Editing a minibinder against a DUF6483 family protein

The target is a DUF6483 family protein from Neglectibacter: MNGLLTEDYIIRMIHDMVRLLSKILGKQYEQPYGTYEASEIKHSSGLGFPECLYQLADQGEIGRAEDMLFEELDFSDIENLSIALNFYTYLNTFSDDRLEACSFSRDEVLDGLRDCAEEFGVDTALLDAFHD

The starting binder, and first incumbent, is: RRSREERRRRRRRARSAKGGEKTAEEVEEVVIFIFELFADDDDDFYIAAALAYKLADKNNNPSLSSLVLRLIRRRLQ

Predicted structure:
């Protein structure tokens, strides 16, 4: 429908990176990313972290949400990676037009997730599969 | 907004300086690691194969491509 085949490709790369990182967490799989948007997070109106990320993103303040994510996460605890995975999965459900309206882009979703994984210590040789 | 632009600039410089050159041995280890991560996940195994092929292609390395093919064949047998 939309004529941007590269959009679909990057959406898939973001999904694949989330699944790879979930495996690194050593998890039972069940991360509900992919076809569903905010339903995984309940949207109980995060008044604290990490729930406020979703409120900011819904208000169009994606850049601020991302800044808060990098400021508030404790990167020394790998279990906190799941918070980032959920957040970027949610952003990946936004259309390109919606992201642009928020002064963001699909490429920045991919870049942000990759930067976040790198902060947690994920090997950059592994992350190179996702655009480098 | 300014913070994001500075972060983007730093990322581009860091990636440019790194040059993306990794040893064949480093990439081989990554490929093996990817296959081990997905060893028990039949539903997502295609992700491991796709990522490994992308790494082999990106490094322009026929030995890596052969390794990837062998790992896929072992899994499917």
């Amino acid at each position: 429908m939309n004529g941007l085949l590269t959009e679909d490709y990057i959406i898939r790369m973001i999904h694949d990176m989330v699944r790879l990182l979930s495996k690194i967490l050593g998890k039972q799989y069940e991360q509900p990313y992919g076809t569903y948007e905010a339903s995984e997070i309940k949207h109980s109106s995060g008044l604290g972290f990490p729930e406020c990320l979703y409120q900011l993103a819904d208000q169009g303040e994606i850049g601020r949400a991302e800044d808060m994510l990098f400021e508030e996460l404790d990167f020394s605890d790998i279990e906190n990676l799941s918070i980032a995975l959920n957040f970027y999965t949610y952003l990946n459900t936004f259309s390109d037009d919606r992201l642009e309206a928020c002064s963001f882009s699909r490429d920045e979703v991919l870049d942000g997730l990759r930067d976040c994984a790198e902060e947690f210590g994920v090997d950059t040789a592994l992350l190179d599969a996702f655009h480098d | 907004r300014r913070s994001r632009e500075e972060r983007r600039r730093r990322r581009r410089r860091a990636r440019s300086a790194k040059g993306g050159e990794k040893t064949a041995e480093e990439v081989e280890e990554v490929v093996i690691f990817i296959f081990e991560l997905f060893a028990d996940d039949d539903d997502d195994f295609y992700i491991a194969a796709a990522l490994a092929y992308k790494l082999a292609d990106k490094n322009n390395n026929p030995s890596l491509s052969s390794l990837v093919l062998r790992l896929i064949r072992r899994r499917l047998q």

All structures and effects on binding here are computational predictions, not measurements.

Is the A14R+R15Q+I34A mutant worse at binding than the incumbent? No, it is predicted to be equivalent. Binder position 15 sheds both a salt bridge to target D115 and a like-charge neighbour, target R114, which may cancel out, while A34 no longer reaches target L126. Only improvements carry forward, so the incumbent stays.

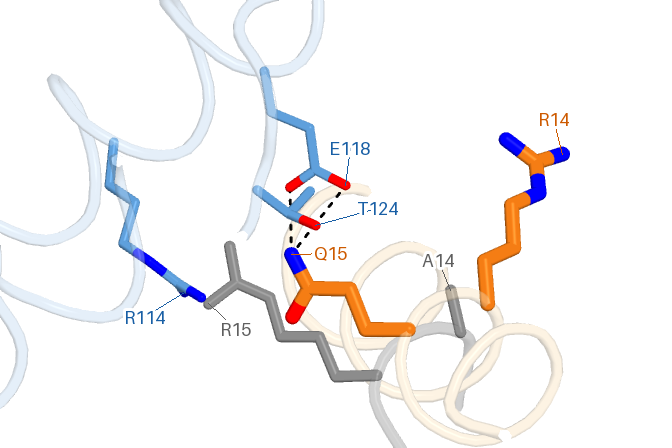
R15Q and A14R near target R114, E118 and T124, with old side chains gray (overlaid on the new pose), new ones orange and target residues blue. These views use one predicted model apiece and draw its polar contacts as dashes; some don't hold up in repeat predictions, and the text doesn't count them.

Does V30A+Y46H+A50F lose or gain affinity? It gains predicted affinity and becomes the incumbent. Binder F50 rests against target R12, where alanine made no steady contact, and H46 grazes the same arginine. Binder A30 keeps target A125 but gives up L126. Aromatic rings pack well against arginine, though no edit can be credited alone.

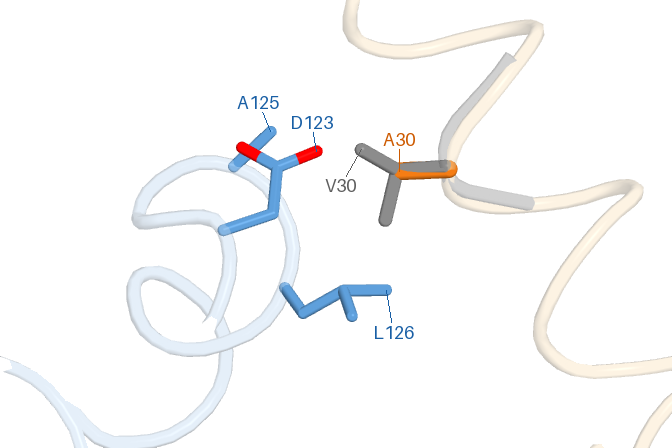
V30A beside target D123, A125 and L126.

Would R2E+F33Y+D44V bind any differently from the incumbent? Yes, far more weakly, by prediction. Binder E2 loses a salt bridge to target E119, V44 touches target R19 without pairing with its charge, and Y33 loses target I24. Removing two charge pairs is a plausible cause.

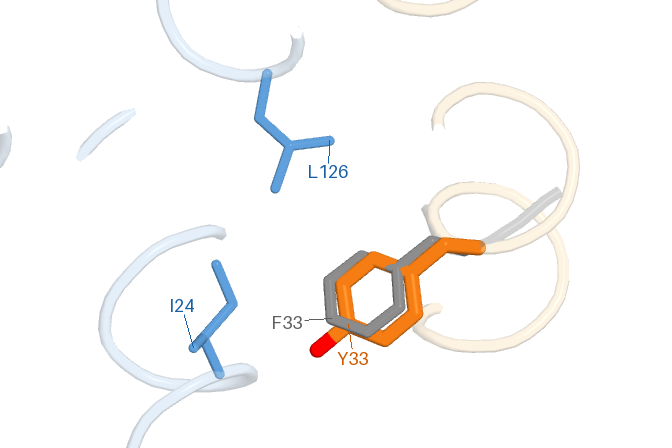
F33Y beside target I24 and L126.

If the incumbent acquires K22R+F33I+L51V, which way does binding move? Downward, the prediction says. Binder R22 keeps the lysine's contacts and adds a hydrogen bond to the backbone of target T124. The smaller I33 and V51 lose target I24 and L20 respectively, but these losses alone do not establish the cause.

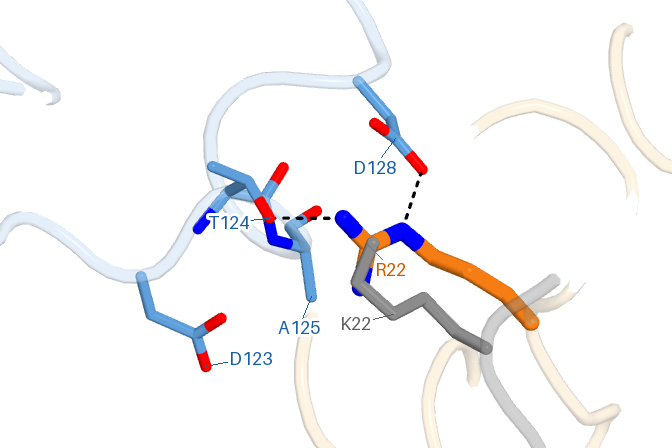
K22R beside target T124, A125 and D128.

Is R7Q+I34F+F38L a poorer binder than the incumbent? Yes, it is predicted to be worse. Binder F34 reaches more of the target's nonpolar surface and L38 keeps the old contacts, but Q7 loses salt bridges to target E66 and D67 and packing against F70. The pose shifts, and binder R4 changes partners, suggesting that R7 helps position the first helix.

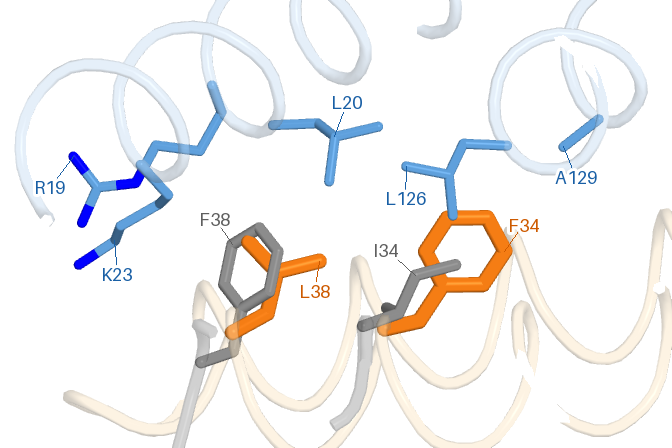
F38L and I34F among target L20, K23, L126 and A129.

Does affinity rise or fall with R11K+F33Y+L55F? Computed affinity falls. Binder K11 trades salt bridges with target D111 and D115 for one with E119, Y33 loses target I24, and F55 adds bulk without new partners. Binder L51 also slips off target L20. The contacts single out no cause.

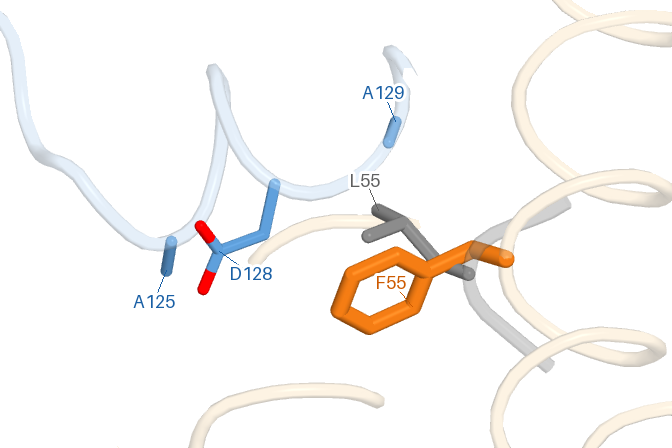
L55F beside target A125, D128 and A129.

Would F33Q+D44E+F50Y change how the binder holds the target? Yes, it is predicted to bind more strongly, and it becomes the incumbent. Binder E44, one carbon longer than aspartate, forms salt bridges with both target R19 and K23, a plausible source of the gain. Binder Y50 leaves target R12 and only brushes Y9 and D16. Binder Q33 loses target I24 and binder L51 loses target L20, so neither contact seems essential.

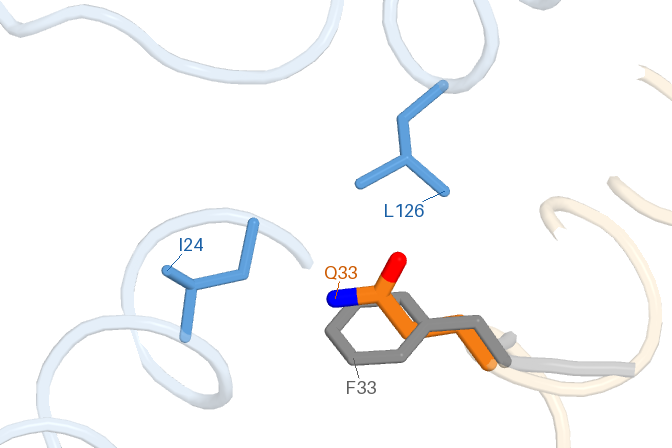
F33Q beside target I24 and L126.

Suppose the incumbent takes on K18L+L51I+A52G: where does binding go? It is predicted to stay flat. Binder positions 18 and 52 have no steady target contact before or after. I51 keeps target F130 while losing A129, so a similarly sized nonpolar side chain appears adequate.

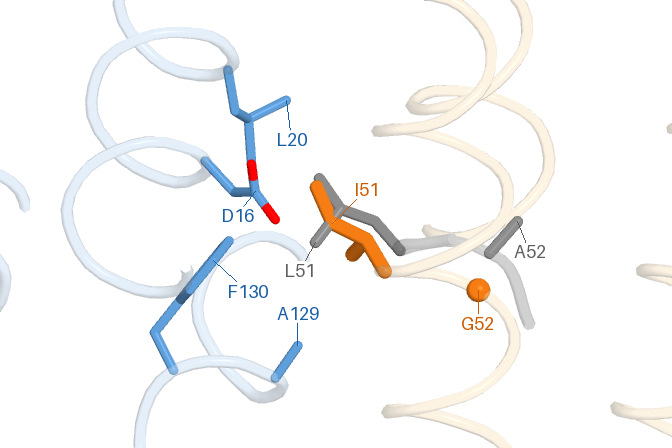
L51I and A52G near target L20, A129 and F130.

Is the R15Q+V31I+L51I mutant weaker than the incumbent? No, its modelled binding is about equal. Binder I51 again holds target F130, this time exchanging A129 for L20. Binder Q15 only skims target R114, and binder I31 makes no lasting contact.

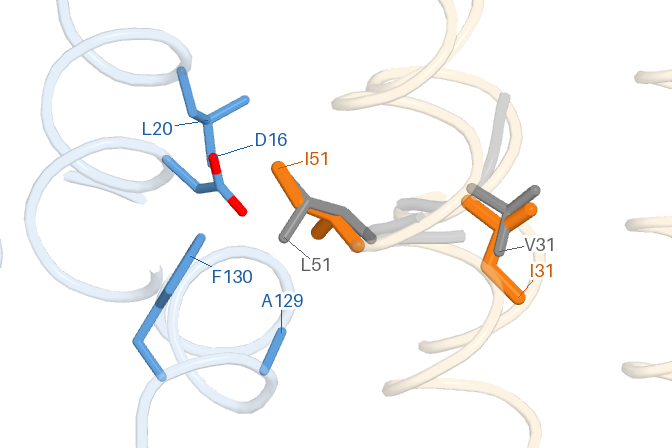
L51I and V31I, shown with target L20, A129 and F130.

Does R4F+A14R+R15Q cost affinity or add it? Neither, as computed. Binder F4 lies against target E108 but forfeits that salt bridge and the hydrogen bonds to target D67 and S103. A new salt bridge from binder R14 to target D115 may compensate, while Q15 stays out of contact.

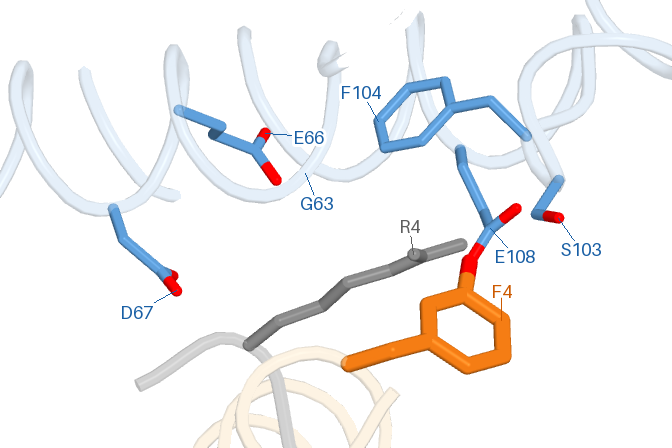
R4F among target D67, S103, F104 and E108.

Would R15Q+Y50F+A52G make any difference to binding? Essentially none is predicted. Binder F50 returns to target R12, binder K54 loses its hydrogen bond to the backbone of target A129, and the other edited residues touch little or nothing. Either aromatic ring seems acceptable at position 50.

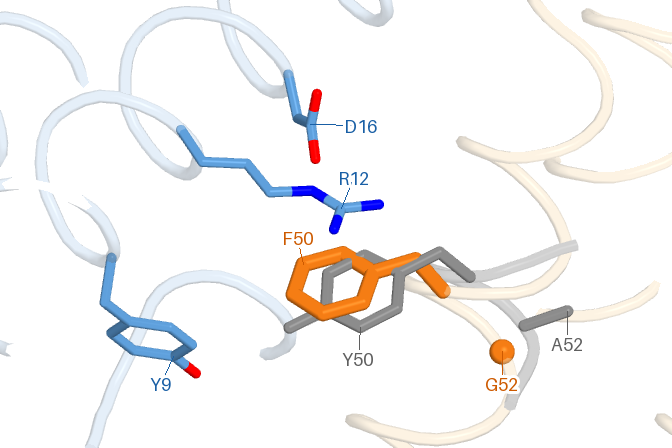
Y50F and A52G, shown with target Y9, R12 and D16.

With R1K+R4K+R11W added, which direction does binding take? Probably none; the prediction is level. Binder K1 loses only a faint contact, but K4 and W11 give up salt bridges to target E108, D111 and D115. These charge pairs apparently matter less than the structure suggests.

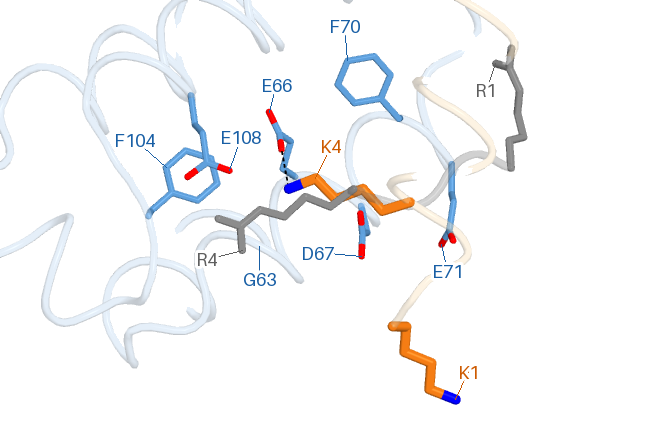
R4K and R1K near target D67, E71, F104 and E108.

Is F38Y+I47Q+Y50R worse at binding than the incumbent? Yes, in the prediction it is. Binder Q47 hydrogen-bonds to target D16 but stops packing against R19. Binder R50 pairs with target D16 too, yet sits near the positive target R12, and Y38 brings a hydroxyl to its contact with target L20 and K23. Repulsion and added polarity may outweigh the new bonds.

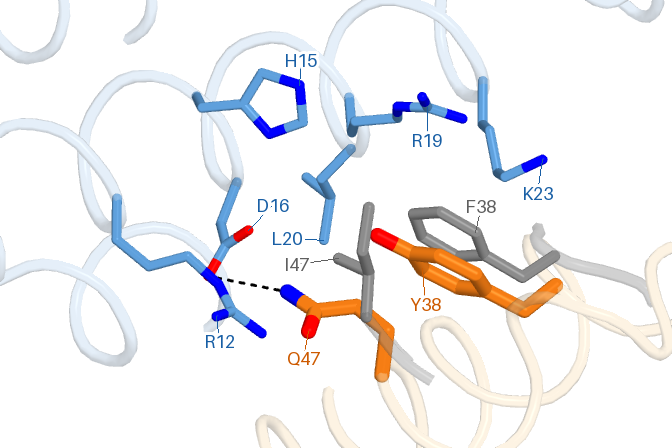
F38Y and I47Q among target D16, R19, L20 and K23.

Is affinity lost or gained with R1K+R2K+R11Q? Neither is predicted. All three binder positions lose contact, including salt bridges to target E119, D111 and D115. The pose shifts, and binder R4 loses its salt bridge to target E108. Again, several of the binder's arginines look dispensable.

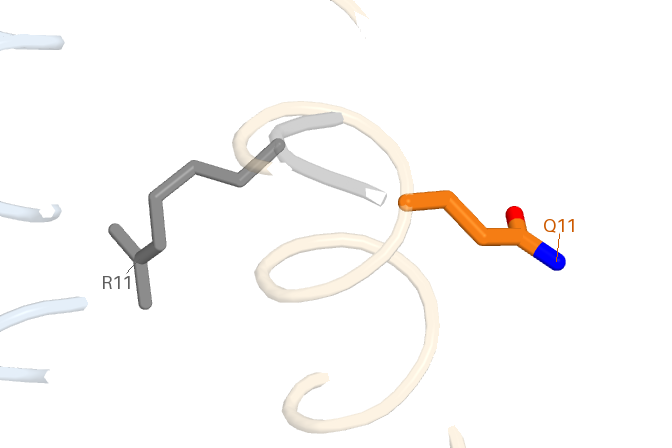
R11Q, with the old binder overlaid on the new pose and no target residue near enough to draw.

Would R7N+R10K+A30Y alter binding? Yes, it is expected to be far weaker. Binder N7 retains only a glancing touch on target D67, and K10 loses target E119. The bulky Y30 gains contacts with target D123 and L126, but binder K22 loses its hold on target T124 and D128. Either removing R7 or dislodging K22 could explain the drop.

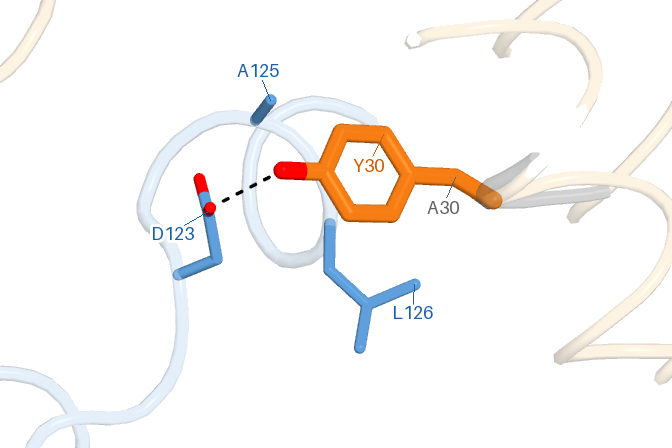
A30Y beside target D123, A125 and L126.

If the incumbent picks up R4Y+F38M+E44L, how does binding move? Sharply downward, by prediction. No reliable pose emerges, so the new contacts cannot be read. Leucine cannot replace binder E44's salt bridges to target R19 and K23, and methionine removes the ring beside target L20. Both seem likelier causes than the edit at position 4, which tolerates other replacements.

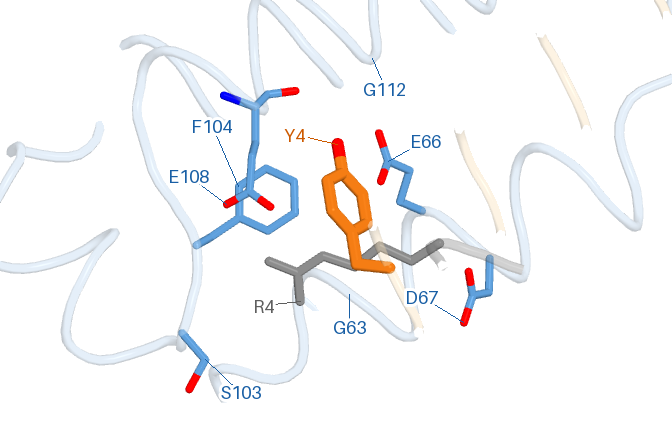
R4Y, shown with target D67, S103, F104 and E108.

Does the R10K+E36Q+E44Y mutant bind worse than the incumbent? Yes, it is predicted to be far worse. Binder Y44 still leans on target R19, but the salt bridges to R19 and K23 are gone. Binder K10 loses target E119, while position 36 grazes target K27 either way. This again points to the charge at 44, though R10K may contribute.

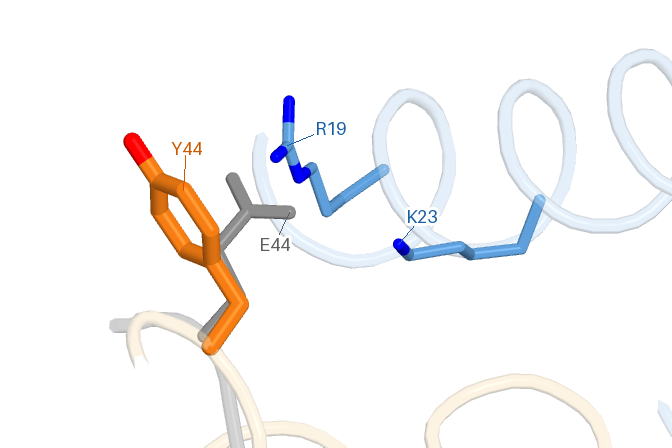
E44Y beside target R19 and K23.

Does A30V+L55K+K58N gain affinity or lose it? It loses a great deal of predicted affinity, and its pose is too uncertain to interpret. In the incumbent, L55 packs against target D128 and A129, and K58 hydrogen-bonds to that aspartate's backbone. Charging one and shortening the other may undo this patch; V30 is less suspect, since the starting binder has it.

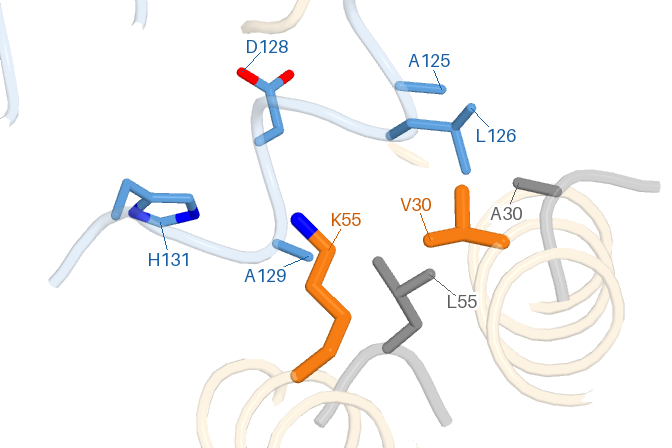
L55K and A30V, shown with target A125, L126, D128 and A129.

The best design overall carries V30A+F33Q+D44E+Y46H+A50Y and has a confidently predicted interface. Its sequence is: RRSREERRRRRRRARSAKGGEKTAEEVEEAVIQIFELFADDDDEFHIAAYLAYKLADKNNNPSLSSLVLRLIRRRLQ

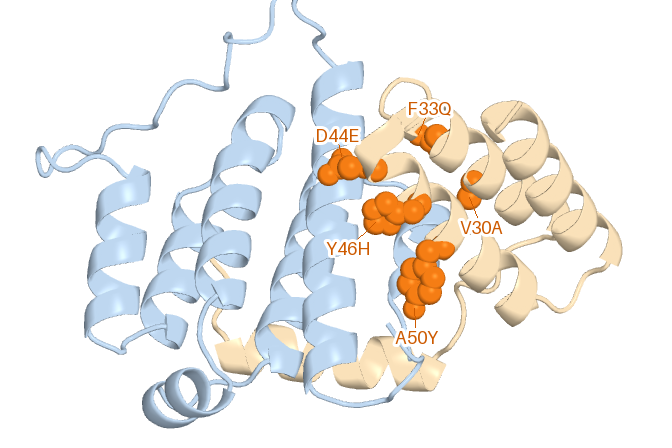
The final complex, with the target pale blue, the binder pale orange and side chains that differ from the start as orange spheres.

The predictions favor an acidic residue at binder position 44, preferably a glutamate reaching target R19 and K23, and an arginine at 7 against target E66, D67 and F70. They also favor keeping the binder's nonpolar packing: F38 on target L20 and K23, I47 on target D16 and R19, leucine or isoleucine at 51 on target F130, and L55 on target A129. The best design also has lysines at 22 and 58 holding target D128, a small residue at 30, glutamine at 33 and an aromatic ring at 50.

The binder's arginines at 1, 4, 11 and 15 appear replaceable. The predictions discourage removing the charge at 7 or 44, placing a bulky residue at 30, and making the nonpolar contacts more polar. Because the edits always come in groups, each of these preferences remains an inference.